Researcher: The target is a carrier domain-containing protein, possibly just one domain of it, and the binder is a nanobody.

The target sequence is: MTRDEIQKAIIAIFADQFEIDNPGLEDDLREVHEFDSIDAIELLREIEILLGAQLSRDEKKAAMEIRTINQIVDYVVGLDARRRSED

The starting nanobody is: QVQLVESGGGLVQPGGSLRLSCAASGFTLSNYDMTWVRQAPGKGPEWIAVIWDDGSIVRTDSTKGRFTISRDNAKNTLYLQMTSLKPEDTALYYCAKSQRVRGGRYYRGPGTQVTVSS

Folding the sequences together gives this model.
């Protein structure tokens, strides 16, 4: 997937799962949208569905510190690239 | 109707241990990702541990391995085993059930208070 495709997918997840429409890409999700750590756990599940792969324990843990859409997109770009290099 | 009811909190001395329980009704606990969260007075919620529906576990670093999440599927109950308790562990502890794909909402219980003091 391209970065733009990943970004669009993440924004769609935020609209559909969290009812957060059109979040700013650099918004601090916790402070601006009340996106908490339980929401982050739900997001990880959606990322596994998007990539068609389970995340490792270390990968899941790394995601818990992310605060912005851009950081989520960068994180998923890295996950997707890793899965593609293993093909 | 989904319900989560926490119990097992109380007043405990530093160095002590507690096992918290989260009794679930209205759903099968093992089909969902389950989380323990704590909230100290004047602070935001802090996640403690997650057990995913596939059984995998992730724990926060802040508790330094002192807290262990588990579940008993026969009793439909989630547990948090807490050891080597410290005053900074004083908080309201609650469990949360993932909603999976619908509205981003989660269900949580009212919580059980843990107070660590000499």

What is the site like?

Modeller: It is mostly helical, mixing hydrophobic and charged side chains. Every structure and outcome here is computed, and none is measured. Numbering runs sequentially along each chain, without an antibody scheme. Each mutant is compared with the baseline, the best design so far. Initially that is the starting nanobody, which cannot be placed on the target with confidence.

Researcher: Does W52E+S98R, in CDR2 and CDR3, leave it binding better or worse?

Modeller: Worse, by prediction. An aromatic residue and a small polar one both become charged, but neither design has a reliable pose to explain the loss.

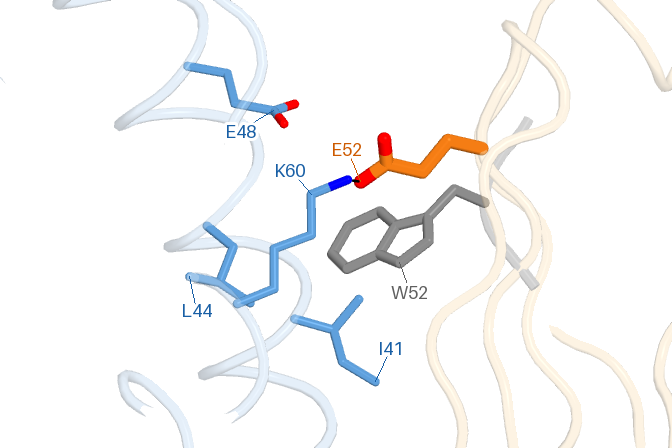
W52E near target I41, L44, E48 and K60, with the old side chain gray, the new one orange and target residues blue. These views use one predicted model apiece and draw its polar contacts as dashes; the text goes by what most predictions agree on, which may be fewer bonds.

Researcher: Does Y106S, in CDR3, bind more or less avidly?

Modeller: About equally avidly, as modelled. Placement is uncertain with or without the ring, and the baseline stays.

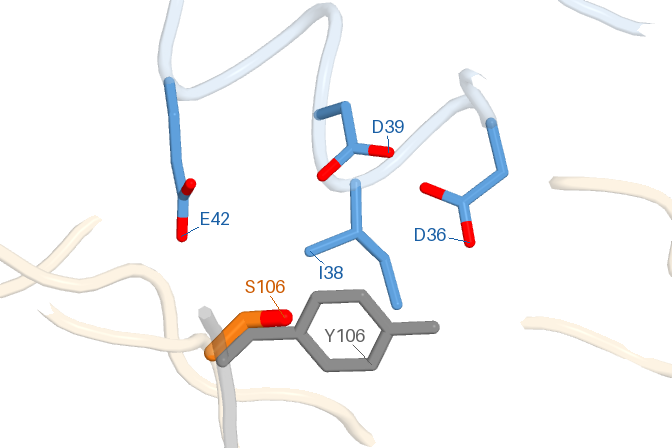
Y106S with target D36, I38, D39 and E42.

Researcher: What happens to affinity with G103K?

Modeller: Predicted affinity holds steady. Swapping a flexible CDR3 glycine for a long, positive lysine leaves the pose unresolved, and it is not kept.

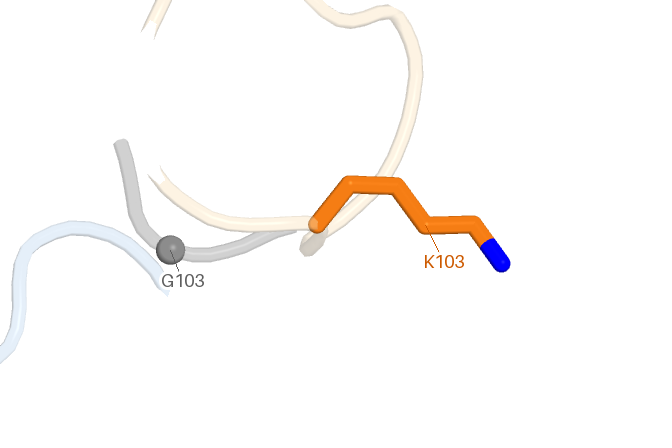
G103K, with the old binder laid onto the new pose and no target residue close enough to draw.

Researcher: How does A96D alter recognition?

Modeller: Predicted recognition worsens. A charge at the base of CDR3 may be hard to accommodate, though there are no dependable contacts to confirm that.

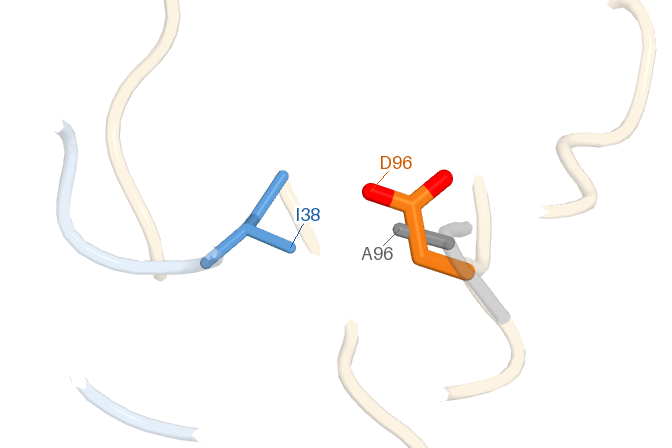
A96D with target I38.

Researcher: Would T35I, in CDR1, change its grip?

Modeller: Its predicted grip tightens, and this becomes the baseline. A confident pose emerges, with binder I35 against target S37 and I41. Isoleucine is branched like threonine but larger and without the hydroxyl, which probably suits the nonpolar surface there.

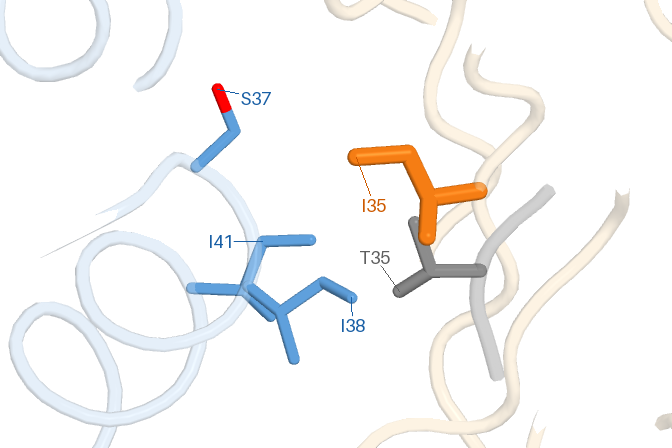
T35I with target S37, I38 and I41.

Researcher: Is I35L+W52Y expected to enhance or reduce affinity?

Modeller: It is expected to reduce it. In the baseline, binder I35 rests on target S37 and I41, and binder W52 on target L44 and K60. The mutant loses its reliable pose. Both swaps look conservative, yet the altered branching, the phenol ring or both could be responsible.

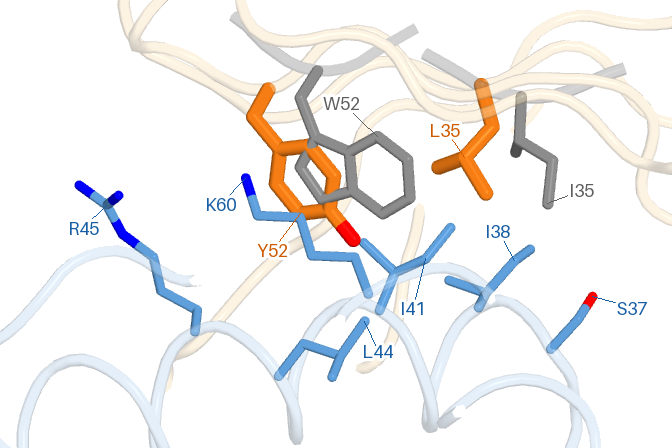
I35L+W52Y with target S37, I38, I41, L44, R45 and K60.

Researcher: Is binding better or worse with S56E+Q99R?

Modeller: Predicted binding is better, and both are kept. In CDR2, a serine hydrogen bond to target K60 becomes a glutamate salt bridge, while binder D54 loses its own bridge to that lysine. Binder E56 also lies against target R57 and hydrogen-bonds to its backbone. In CDR3, Q99's backbone hydrogen bond to target E42 gives way to a glancing contact, and binder Y106 gains packing and a hydrogen bond with target D36. The glutamate looks the likelier contributor, but the pair does not separate them.

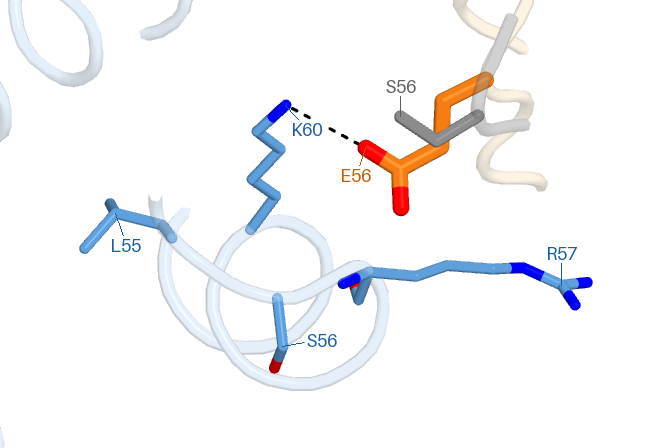
S56E with target L55, S56, R57 and K60.

Researcher: Does I57L+R99Y bind more or less avidly than that baseline?

Modeller: Less avidly, by prediction. Binder position 57 keeps its backbone hydrogen bond to target R57. Binder Y99 packs against target F18 and E42 and makes a backbone hydrogen bond to the latter, where arginine hardly made contact. These added contacts do not explain the decline.

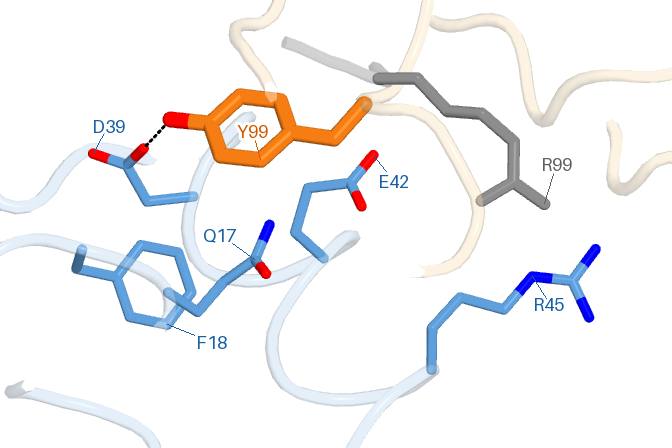
R99Y with target Q17, F18, D39, E42 and R45.

Researcher: Describe the change in affinity from D33Q.

Modeller: Predicted affinity falls. Either CDR1 side chain sits against target I41, but neutral glutamine loses the salt bridge to target R45. Binder W52 gains contact with target L44, apparently too little to make up for the charge pair.

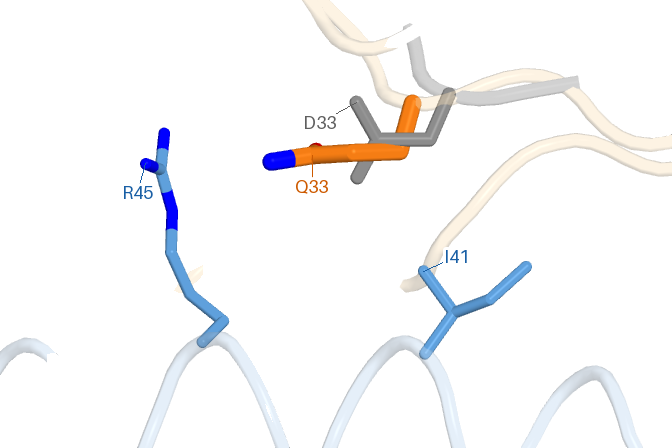
D33Q with target I41 and R45.

Researcher: What does W52F do to recognition?

Modeller: Modelled recognition improves, giving a new baseline. The tryptophan by now rests only on target K60, whereas phenylalanine meets both L44 and K60. The smaller ring may fit better between the leucine and the lysine's hydrocarbon stem, even though binder E56 loses its hydrogen bond to the target R57 backbone.

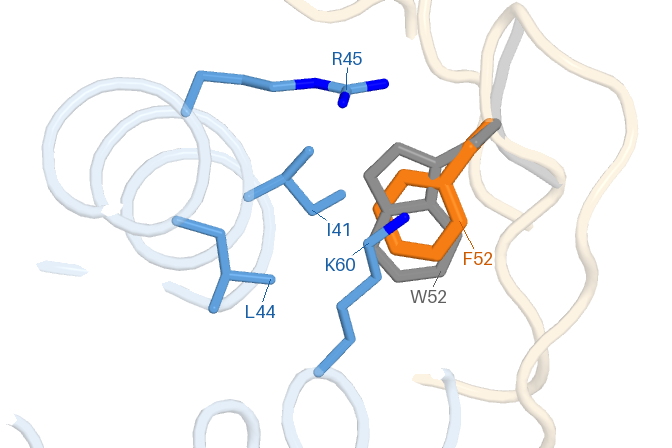
W52F with target I41, L44, R45 and K60.

Researcher: Would D33I+R59Q tighten or loosen the grip?

Modeller: The predicted grip loosens greatly, and the pose becomes uncertain. Binder D33 had packed against target I41 and paired with R45, while binder R59 only grazed target K61. Losing the aspartate's charge is a plausible cause, given D33Q, but the CDR2 mutation may contribute.

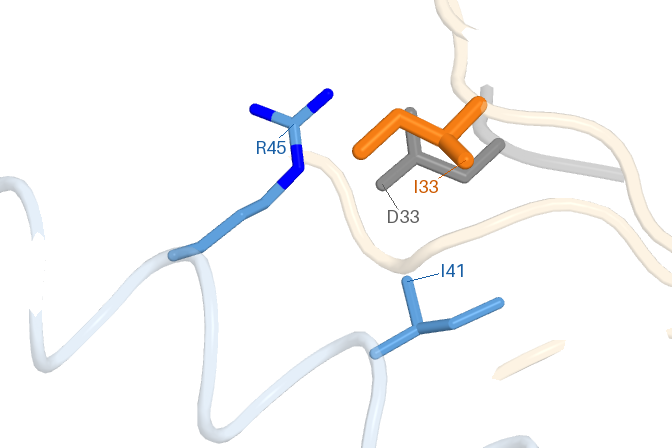
D33I with target I41 and R45.

Researcher: Should E56Y be affinity-enhancing or affinity-reducing?

Modeller: It is expected to be strongly reducing. Tyrosine still lies against target R57 but cannot form the salt bridge with K60, and binder framework residue W47 loses its hydrogen bond to target E65. This single mutation suggests that packing alone cannot stand in for the acid.

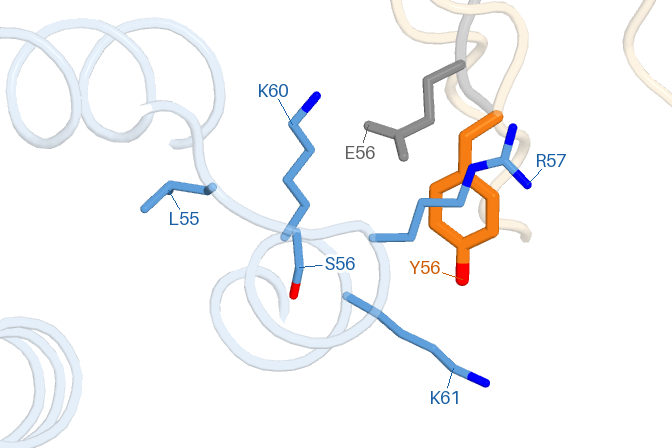
E56Y with target L55, S56, R57, K60 and K61.

Researcher: Does I35T+R99Q, restoring two starting residues, bind better or worse?

Modeller: Worse, as computed. Binder I35 touches target S37, I38 and I41, while threonine reaches only I41. In this comparison, either residue at binder position 99 makes a backbone hydrogen bond to target E42. Elsewhere, binder V37 gains contact with target I38, but binder R100 approaches the like-charged target R45, and the bond from binder W47 to target E65 disappears. Thinner hydrophobic packing would agree with the T35I result, though neither reversion is isolated here.

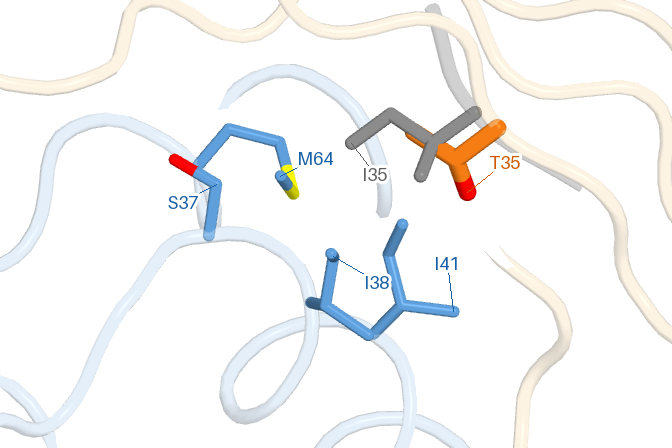
I35T with target S37, I38, I41 and M64.

Researcher: Does V101P+Y106S bind less or more avidly?

Modeller: More avidly, by prediction, so both CDR3 mutations carry forward. Neither valine nor proline at 101 has a steady target contact. Binder Y106 had hydrogen bonds to target D36 and D39 and packed against I38 and D39, whereas serine merely brushes I38. The contacts do not account for the gain. Proline might restrict the loop to a useful shape, but the earlier neutral Y106S result comes from a different background and cannot settle the credit.

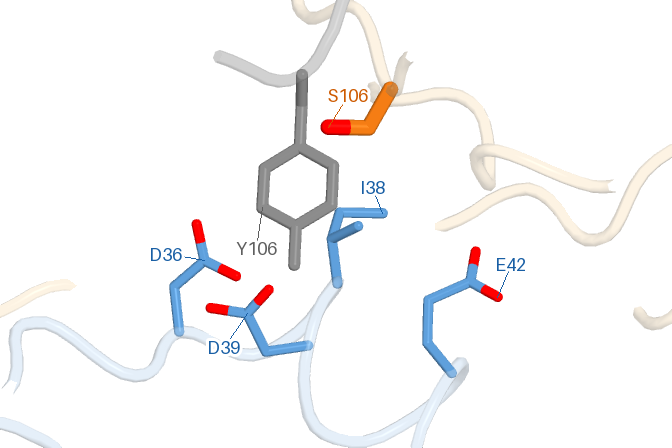
Y106S with target D36, I38, D39 and E42.

Researcher: How does affinity respond to R100N?

Modeller: Predicted affinity stays about level, so the baseline keeps its arginine. Asparagine removes a positive charge near target R45 and makes no lasting contact itself. Binder R99 gains a hydrogen bond to target Q17 and a salt bridge with E42. That looks favorable, so the contacts leave the flat result unexplained.

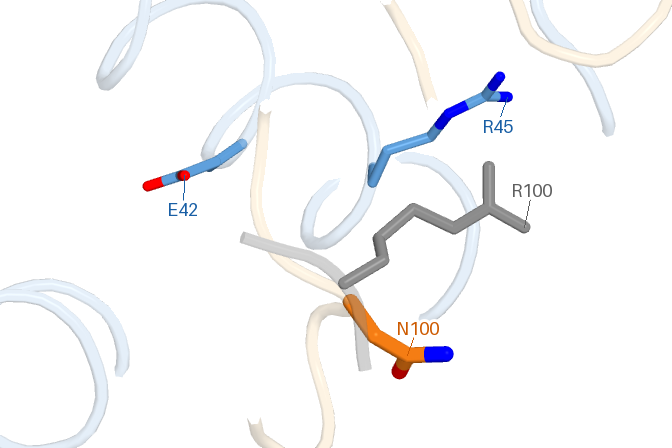
R100N with target E42 and R45.

Researcher: How does D53Y+K97N affect recognition?

Modeller: Predicted recognition worsens. In CDR2, D53's salt bridge with target R45 is replaced by tyrosine simply resting against the arginine. Binder position 97 only skims target I38 before and after. The lost charge pair is the more visible explanation, although K97N could also affect CDR3.

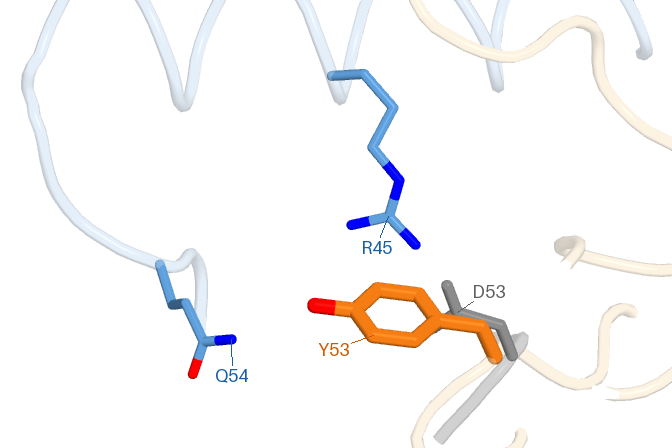
D53Y with target R45 and Q54.

Researcher: What would F52Y do to the grip?

Modeller: The modelled grip loosens sharply. Binder F52 sits against target L44 and K60, and with one added hydroxyl the nanobody can no longer be placed reliably. That spot may lack the room or the hydrogen-bond partner for a polar group at the ring's tip.

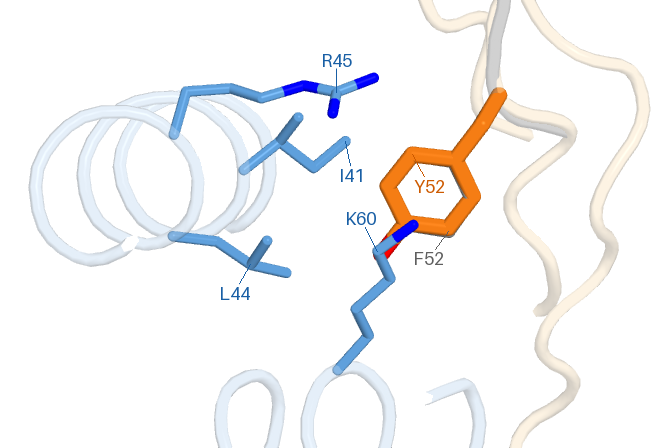
F52Y, with the mutant laid onto the earlier design's pose, beside target I41, L44, R45 and K60.

Researcher: Is S98V expected to enhance or reduce affinity?

Modeller: It is expected to enhance it, and it joins the baseline. Serine scarcely reaches target I38 and E42, while valine packs against both and against I41, probably extending the hydrophobic contact made by binder I35. Binder R99 trades its backbone hydrogen bond to target E42 for a salt bridge, binder P101 meets target R45, and the backbone of binder R59 hydrogen-bonds to target K61.

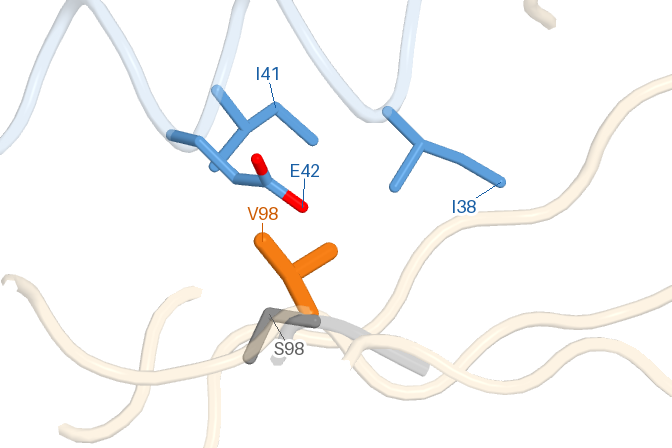
S98V with target I38, I41 and E42.

Researcher: Does R99L leave binding better or worse?

Modeller: Far worse, by prediction. Leucine still touches target E42 but loses the salt bridge to it and the hydrogen bond to the target Q17 backbone. In this baseline, arginine's charged tip appears to matter a great deal.

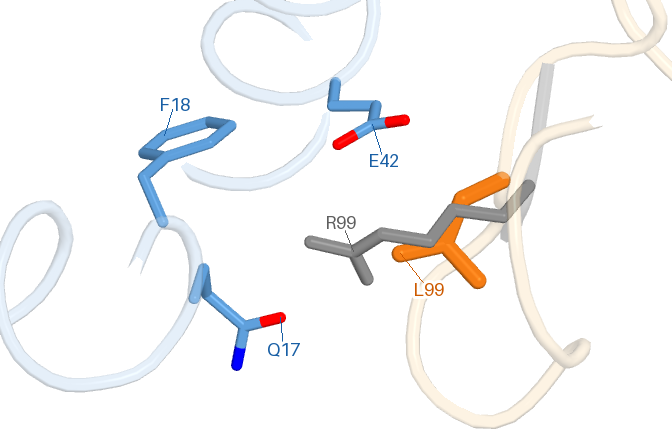
R99L with target Q17, F18 and E42.

Researcher: Which design comes out best overall?

Modeller: The one carrying T35I+W52F+S56E+S98V+Q99R+V101P+Y106S. It is predicted to bind far better than the start, with a confidently modelled interface.

Its sequence is: QVQLVESGGGLVQPGGSLRLSCAASGFTLSNYDMIWVRQAPGKGPEWIAVIFDDGEIVRTDSTKGRFTISRDNAKNTLYLQMTSLKPEDTALYYCAKVRRPRGGRSYRGPGTQVTVSS

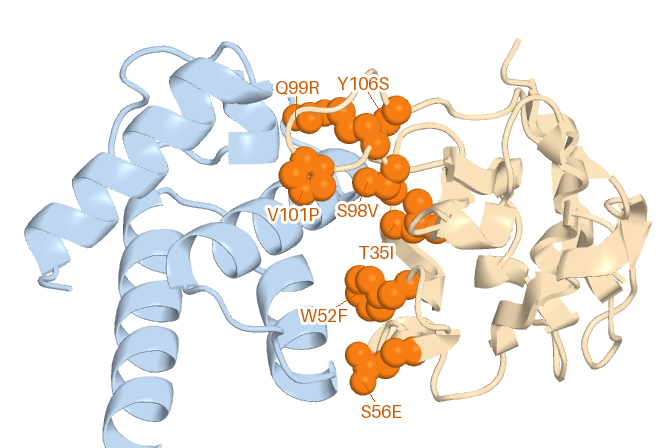
The whole final complex, with the target pale blue, the binder pale orange and side chains that differ from the start as orange spheres.

Researcher: What does this target want from a binder?

Modeller: The predictions favor a hydrophobic centre surrounded by complementary charges. Binder I35, V50, A96 and V98 cover target I38 and I41 with small to medium nonpolar side chains. Binder F52 offers a plain aromatic ring to target L44 and K60, and binder W47 lies on target S37 and M64 while hydrogen-bonding to E65.

Around that centre, they favor acids facing the target's bases: binder D33 and D53 with target R45, binder E56 with target K60, and binder D61 with target K61. Binder R99 and R102 pair with target E42 and E46, respectively. Binder P101 rests on target R45 and I49, and binder S106 hydrogen-bonds to target E42, though their benefit appears only as a pair. The roles of binder W47, V50, D61 and R102 rest on the modelled structure alone.

The predictions argue against removing the charges at binder positions 33, 56 and 99, and probably 53, against tyrosine at 52, and against small polar residues at 35 and 98. They also caution against judging by contacts alone, since a mutant can add contacts and fare worse, or shed them and fare better.